# Mutational analysis of a minibinder against a bacterial ArsR family regulator

The target was a bacterial transcriptional regulator of the ArsR family, whose members typically bind DNA and repress transcription. The site combined a helical surface with neighbouring strands and the loop between them, and the binder was a helical protein of 92 residues.

Target sequence: MTRTQTVTGDSGAGTPVPDPQEDDKLARLAKALGHPARIRIIRTLLRRRTCIGCDIVEEIGLAASTTSEHLRILKEAGLIIGEIARPRVCYSLDPTAAKPLMDFLRGIEAGNPPRLPE

Starting binder: SRRLRRLRAEYRRLVDEVEREIEEAIAEAERSGNEEALREARDIEFDFYEQLGMFQYGQARLEEEEDKEESLRDFIGFARRTLRRLRRVRRR

Computed backbone of the complex, before any changes:
Amino acid sequence: MTRTQTVTGDSGAGTPVPDPQEDDKLARLAKALGHPARIRIIRTLLRRRTCIGCDIVEEIGLAASTTSEHLRILKEAGLIIGEIARPRVCYSLDPTAAKPLMDFLRGIEAGNPPRLPE
Amino acid sequence: SRRLRRLRAEYRRLVDEVEREIEEAIAEAERSGNEEALREARDIEFDFYEQLGMFQYGQARLEEEEDKEESLRDFIGFARRTLRRLRRVRRR
């Protein structure tokens, strides 16, 4: 008889637990940022707080349809918020959306360098 | 030009019609509790206003009448497709 154990994954501090949902979320965030046009859109929204779509088209210098697709990618990843303000949509950054990716990258950068002997 | 004026009249009529159909689709989905239809209608609403805003901006900035007409025809096509999507949502 094999024992069955329900593990709630509650504490986990001493045991690394793979989290496929977190990995997928990180990958989606990274992939959404992985295009120069989308970086320019993010920079535009950092400067202007909110923009209507046509302001973004003007700033990045791409066709409206291409810009729309980039905005869709960013929105689906959760990095920007689109709100209807008839007769158009206004875009803004979600200031918390990149935190998981930022924490992941900070962990890589800050790492635990080898301790030097005293 | 006369062609541009005809296209603009069609555009205005279609915008009004799309807006009415959006409101009807949302109201029907809410009354029936059809969550999928509601989500679809809201997605269509977002897409429509995104494209409407970009179209209106383009019309204000395009200088050549041929470019304005092309943009207007493209948007009219999009609006007609949007109406077909909305009518399908309303049928389920």

All structures and binding changes described here were predicted by a computational model, not measured.

The starting binder engaged the site mainly through its second helix. Its Glu45, Phe46 and Tyr49 lay against the target's strands and loop, Glu50 and Gln51 hydrogen-bonded to target Ser68, and its Met54, Tyr57 and Arg61 met the helical surface. From the first helix, Glu23 formed a salt bridge with target Arg86. Each mutant was built on, and compared with, the best design so far, and all mutations refer to the binder.

## 1. Gly53Met

Gly53Met raised computed binding. The binder's glycine had only grazed target Pro87 and Arg88, whereas methionine packed against the target's Gly53, Cys54, Arg88 and Val89. Its flexible, nonpolar side chain probably filled space that glycine left empty. Binder Tyr57 also gained contact with target Val57, although Tyr49 lost target Arg88 and Glu50 lost target Tyr91. This mutant became the best design so far.

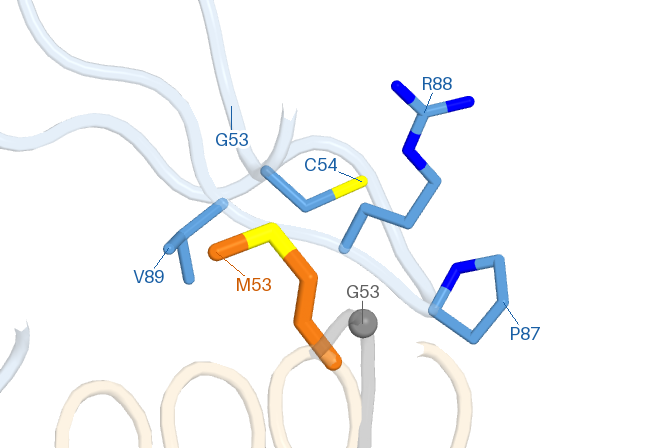
Gly53Met, with the old residue in gray, the new side chain in orange and target Gly53, Cys54, Pro87, Arg88 and Val89 in blue. These views use one predicted model apiece and draw its polar contacts as dashes; some don't hold up in repeat predictions, and the text doesn't count them.

## 2. Phe46Tyr/Glu50Asp/Tyr57Lys

Phe46Tyr/Glu50Asp/Tyr57Lys was predicted to bind far worse and was discarded. Phe46 had rested on target Lys75 and the strands, Glu50 had hydrogen-bonded to target Ser68, and Tyr57 had covered target Cys54, Val57 and Glu58. The mutant could not be placed reliably on the target, so neither its contacts nor the share of each mutation could be established.

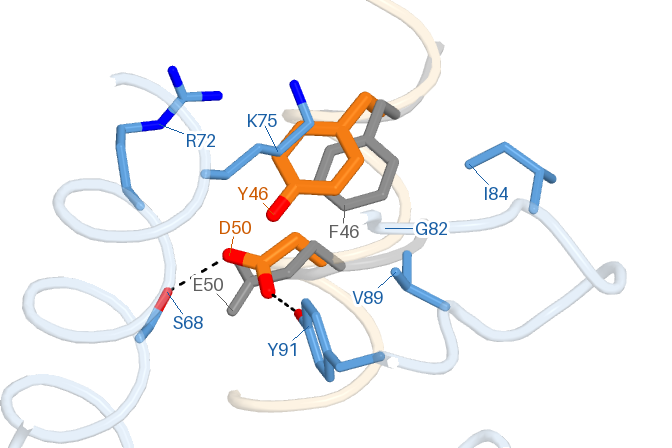
Phe46Tyr and Glu50Asp beside target Ser68, Lys75, Ile84, Val89 and Tyr91.

## 3. Val89Ala

Val89Ala left computed binding essentially unchanged. This position in the binder's third helix made no lasting contact with the target as either residue, which probably explains the tolerance. Valine was retained.

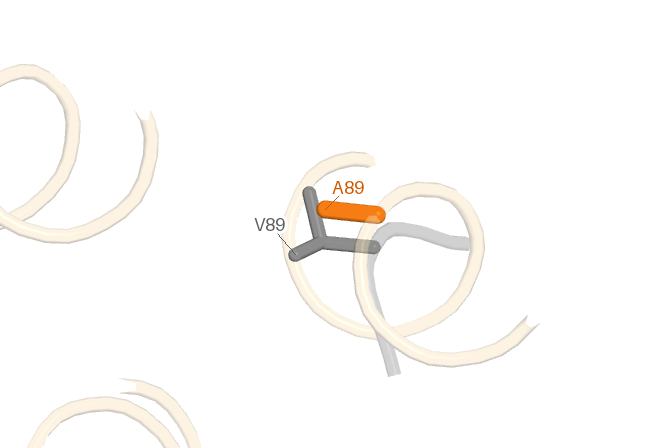
Val89Ala in the binder, with no target residue near enough to be drawn.

## 4. Glu21Gln/Met53Gly/Met54Leu

Glu21Gln/Met53Gly/Met54Leu underperformed severely in silico and was not kept. Reverting to glycine left only glancing contact with target Cys54 and Arg88, undoing the packing gained in mutant 1, and probably contributed to the loss. Leu54 kept target Ala64 and Ser68 but exchanged Val57 for Cys54. Binder Glu50 regained its hydrogen bond to target Tyr91, while position 21 remained outside the interface.

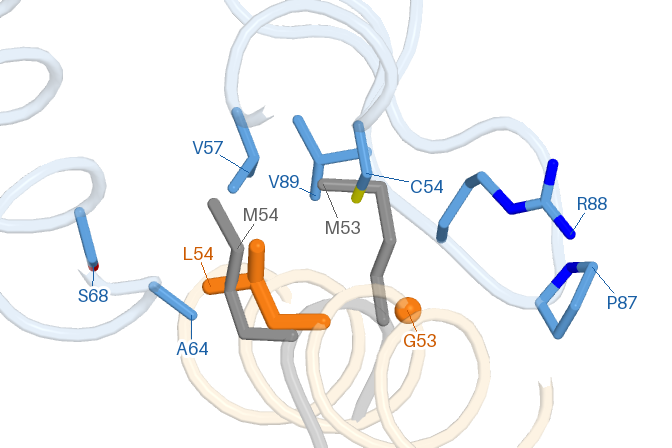
Met53Gly and Met54Leu among target Cys54, Val57, Ala64, Ser68, Arg88 and Val89.

## 5. Gln51Arg/Gln56Met

Gln51Arg/Gln56Met was predicted to bind better and became the best design so far. Gln51 had by now only brushed target Ser68, and arginine found no steady partner. Met56, unlike the glutamine before it, packed against target Pro87. Covering that nonpolar ring was a plausible source of the gain, although neither mutation was tested alone.

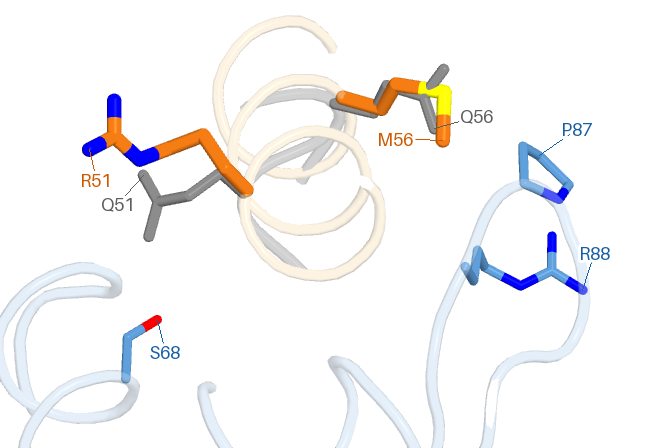
Gln51Arg and Gln56Met with target Ser68, Pro87 and Arg88.

## 6. Glu23Asp/Met54Leu/Phe55Val

With Glu23Asp/Met54Leu/Phe55Val, computed binding fell sharply, and the mutant was rejected. Asp23 formed a salt bridge with target Arg86, which Glu23 no longer held. Met54 had by now packed only on target Val57, while leucine also reached Ala64, Thr67 and Ser68. Val55 grazed target Ala64, where phenylalanine had made no contact.

Elsewhere, Glu50 gained target Tyr91 and Arg51 gained target Ala64, but Tyr49 lost target Ile84 and Met53 lost target Arg88. The branched leucine may have shifted the helix unfavorably, though its effect was not isolated.

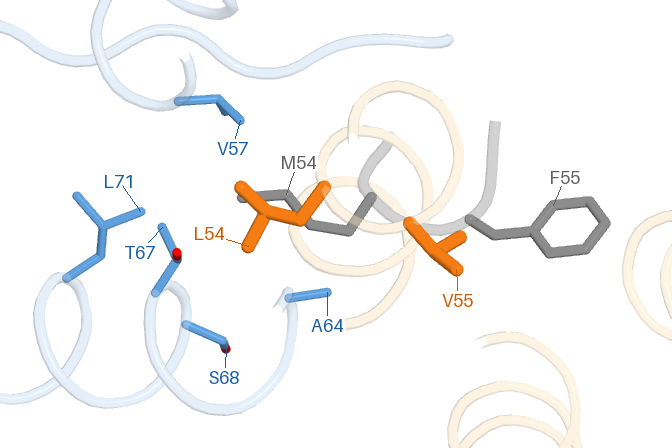
Met54Leu and Phe55Val facing target Val57, Ala64, Thr67 and Ser68.

## 7. Glu50Asp

Glu50Asp was predicted to be harmful, so glutamate stayed. Aspartate preserved the hydrogen bond to target Ser68 and the packing on target Val89, and added a hydrogen bond to target Tyr91. These contacts did not explain the decline. One possibility was that the shorter side chain reached its partners only with strain.

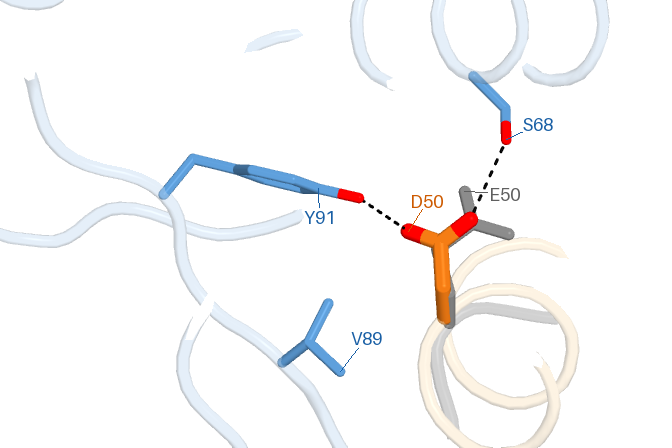
Glu50Asp with target Ser68, Val89 and Tyr91.

## 8. Tyr49Asn/Glu50Asp

Tyr49Asn/Glu50Asp bound far worse in the model and was dropped. Tyr49 had packed against target Ile84, Arg86 and Pro87 and hydrogen-bonded to Arg86, whereas the small, polar asparagine merely skimmed target Ile84 and Val89. Asp50 made the same contacts as in mutant 7, so the steeper decline probably reflected the loss of tyrosine's broad ring and hydrogen bond.

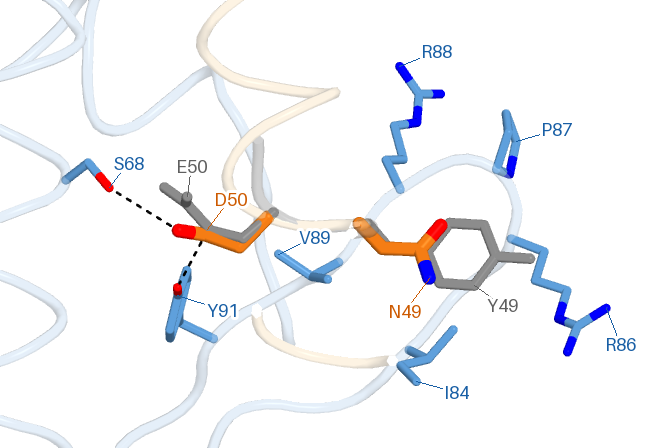
Tyr49Asn and Glu50Asp near target Ser68, Ile84, Arg86, Pro87, Val89 and Tyr91.

## 9. Glu45Leu/Phe46Gln

Glu45Leu/Phe46Gln was predicted to be very harmful and was not pursued. No dependable bound arrangement emerged. Leucine could not supply Glu45's salt bridge to target Arg86, and polar glutamine was probably a poor substitute for the ring that had covered target Gly82, Ile84, Val89 and Tyr91. Either mutation could have driven the loss.

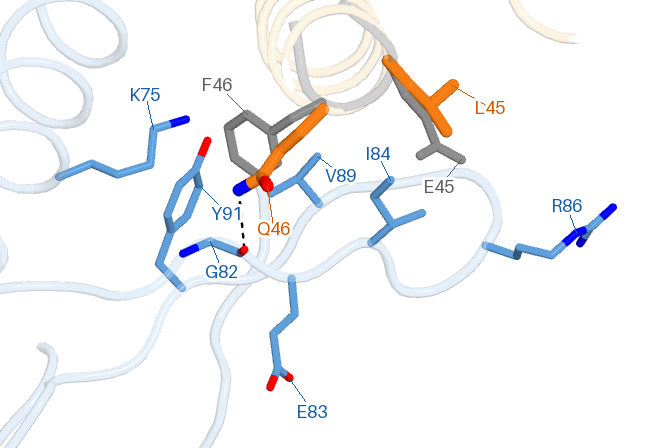
Glu45Leu and Phe46Gln against target Lys75, Gly82, Ile84, Arg86, Val89 and Tyr91.

## 10. Glu45Val

Glu45Val lowered computed binding, and glutamate was retained. Valine still packed on target Ile84 but could not pair with target Arg86. This single mutation therefore suggested that the negative charge mattered, and that nonpolar contact alone did not replace it.

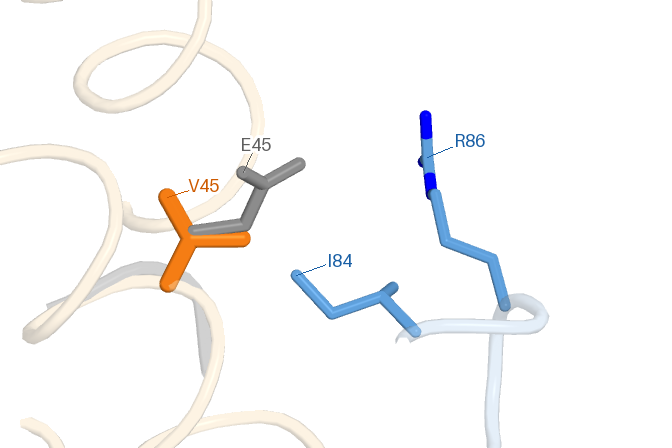
Glu45Val beside target Ile84 and Arg86.

## 11. Met56Leu/Tyr57Glu

Met56Leu/Tyr57Glu greatly underperformed in silico and was set aside. Met56 had contacted target Pro87, and Tyr57 had covered target Cys54, Val57 and Glu58, but the mutant's position on the target was uncertain. Glutamate might have been repelled by Glu58. However, lysine here had also accompanied a large loss in mutant 2, making the missing ring a possible common cause.

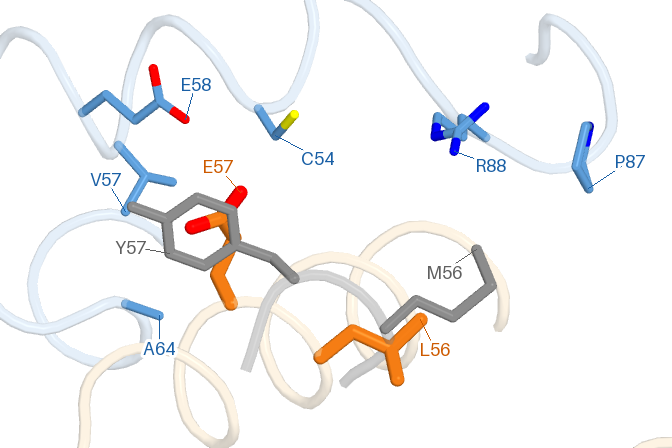
Met56Leu and Tyr57Glu with target Cys54, Val57, Glu58 and Pro87.

## 12. Asp16Arg/Glu23Asp/Asp67Glu

Computed binding went up with Asp16Arg/Glu23Asp/Asp67Glu, which became the best design so far. Asp23 formed a salt bridge with target Arg86, where glutamate had lacked steady contact, while positions 16 and 67 stayed clear of the target. The bridge was the most visible explanation, but it had also formed in mutant 6, and indirect effects of the other mutations could not be excluded.

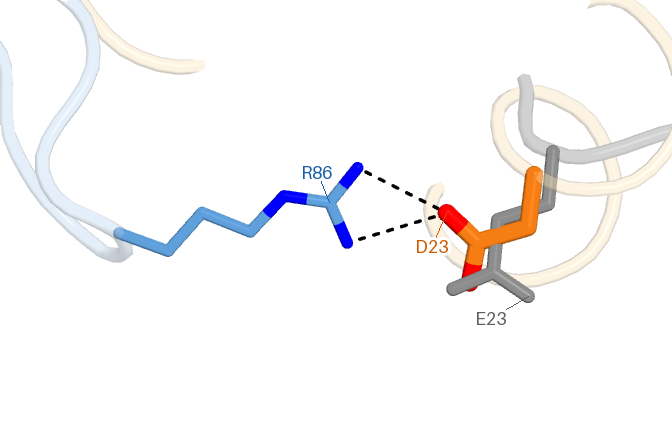
Glu23Asp with target Arg86.

## 13. Tyr49Phe/Glu50His/Arg61Tyr

Tyr49Phe/Glu50His/Arg61Tyr was predicted to bind worse and was not carried forward. Phe49 kept tyrosine's packing but, lacking the hydroxyl, lost the hydrogen bond to target Arg86. Tyr61 gave up arginine's salt bridge with target Glu58. His50 retained target Ser68 and Val89, and added packing and a hydrogen bond with target Tyr91. The lost polar interactions may have outweighed these additions, or histidine may itself have fitted poorly.

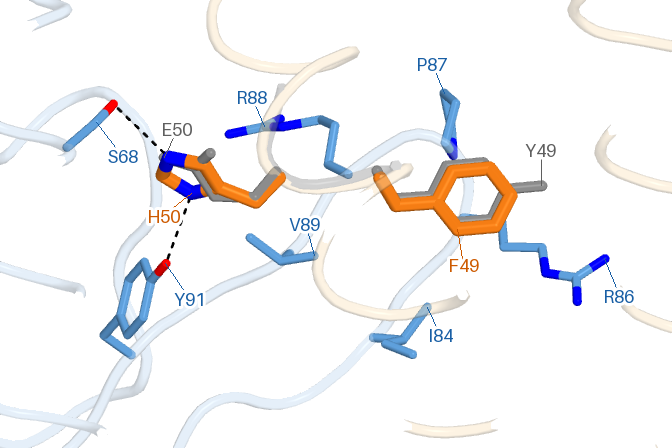
Tyr49Phe and Glu50His near target Ser68, Ile84, Arg86, Pro87, Val89 and Tyr91.

## 14. Ile22Arg/Phe46Tyr/Met56Lys

Ile22Arg/Phe46Tyr/Met56Lys caused a large drop in computed binding and was rejected. Ile22 had only grazed target Arg86, but arginine placed a like charge beside it. Repulsion may explain why Arg86 lost both its salt bridge with binder Asp23 and its hydrogen bond with binder Tyr49, which gained contact with target Arg88. In addition, Tyr46 lost phenylalanine's contacts with target Glu83 and Tyr91, and Lys56 scarcely reached target Pro87. These effects could not be separated.

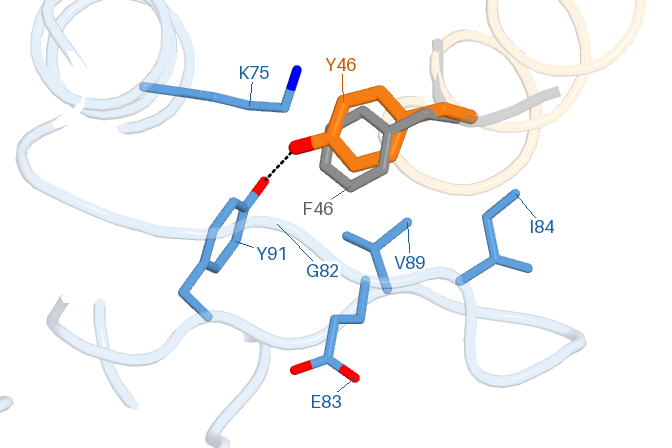
Phe46Tyr against target Lys75, Gly82, Glu83, Ile84, Val89 and Tyr91.

## 15. Tyr11Glu/Glu40Asp

Tyr11Glu/Glu40Asp was predicted to be harmless but brought no clear benefit, and was not adopted. Neither position, in the first and second helices respectively, engaged the target before or after mutation.

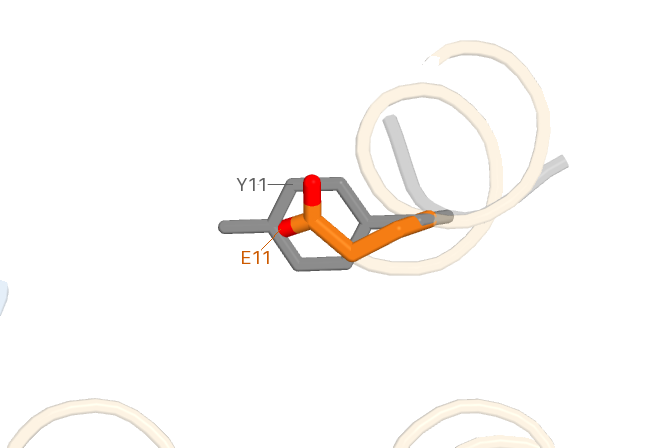
Tyr11Glu, with no target residue within drawing distance.

## 16. Asp23Asn/Met54Lys

Asp23Asn/Met54Lys was predicted to bind much worse and was discarded. The model gave no trustworthy placement for this mutant. Asparagine removed the charge that had paired with target Arg86, and lysine introduced one where methionine had packed on nonpolar target Val57. Both mutations were plausible liabilities.

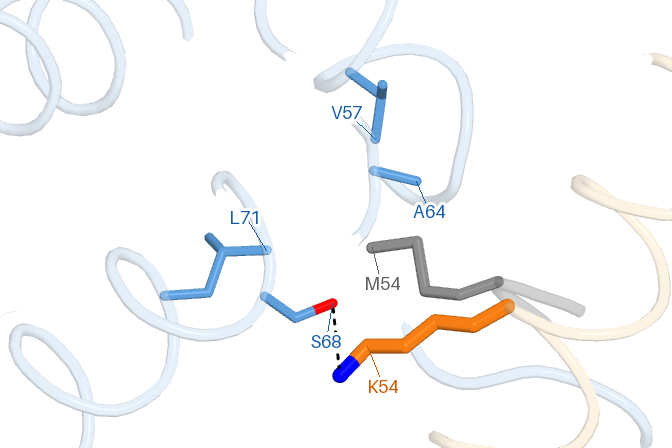
Met54Lys facing target Val57, Ala64, Ser68 and Leu71.

## 17. Met54Gly/Arg61Lys

Computed binding went down steeply with Met54Gly/Arg61Lys, which was not kept. Lys61 preserved the salt bridge to target Glu58, whereas Gly54 lost the packing on target Val57. Glycine also tends to destabilize helices, making it the likelier cause, although it was not tested alone.

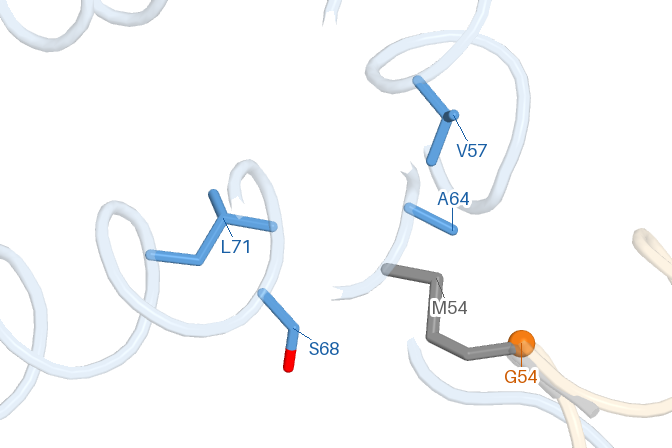
Met54Gly with target Val57, Ala64, Ser68 and Leu71.

## 18. Ile22Gly

Ile22Gly made no appreciable difference to computed binding, and isoleucine remained. Only a glancing contact with target Arg86 disappeared. This suggested that any harm from Arg22 in mutant 14 arose from adding arginine rather than from removing isoleucine.

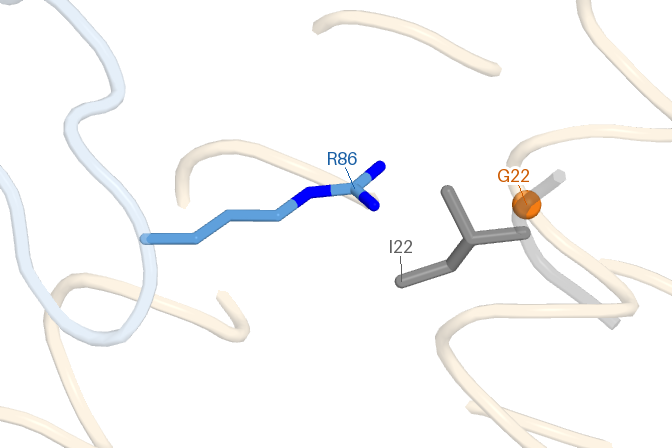
Ile22Gly beside target Arg86.

## The final design and the target's preferences

The best design overall was mutant 12, carrying Asp16Arg/Glu23Asp/Gln51Arg/Gly53Met/Gln56Met/Asp67Glu. It was predicted to bind far better than the starting design, and its interface was modelled with confidence.

Final binder: SRRLRRLRAEYRRLVREVEREIDEAIAEAERSGNEEALREARDIEFDFYERLMMFMYGQARLEEEEEKEESLRDFIGFARRTLRRLRRVRRR

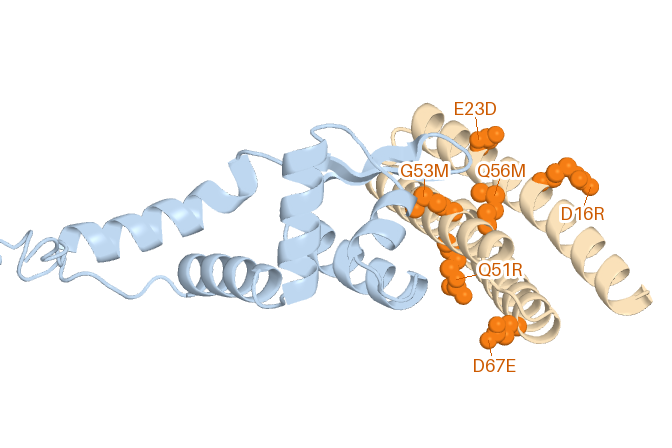
The final complex, with the target in pale blue, the binder in pale orange and side chains that differ from the start as orange spheres.

The predictions favored a helix presenting large nonpolar side chains, flanked by complementary charges. Phe46 covered the target's strands, Tyr49 lay along Ile84, Arg86 and Pro87, and Tyr57 covered Cys54, Val57 and Glu58. Methionine suited binder position 53, against target Cys54, Arg88 and Val89, and was the only improvement isolated by a single mutation. It also appeared suitable at 54, against target Val57, and at 56, against target Pro87, although this evidence came from combined mutations.

Among polar contacts, the predictions favored acidic residues at binder positions 45 and probably 23 for target Arg86, glutamate at 50 for target Ser68, and probably a positive residue at 61 for target Glu58. They argued against placing positive charge near Arg86, shortening Glu50, or replacing the central rings and methionines with small or charged residues. Extra contacts did not guarantee improvement, since every mutant that gained a hydrogen bond from position 50 to target Tyr91 was predicted to bind worse.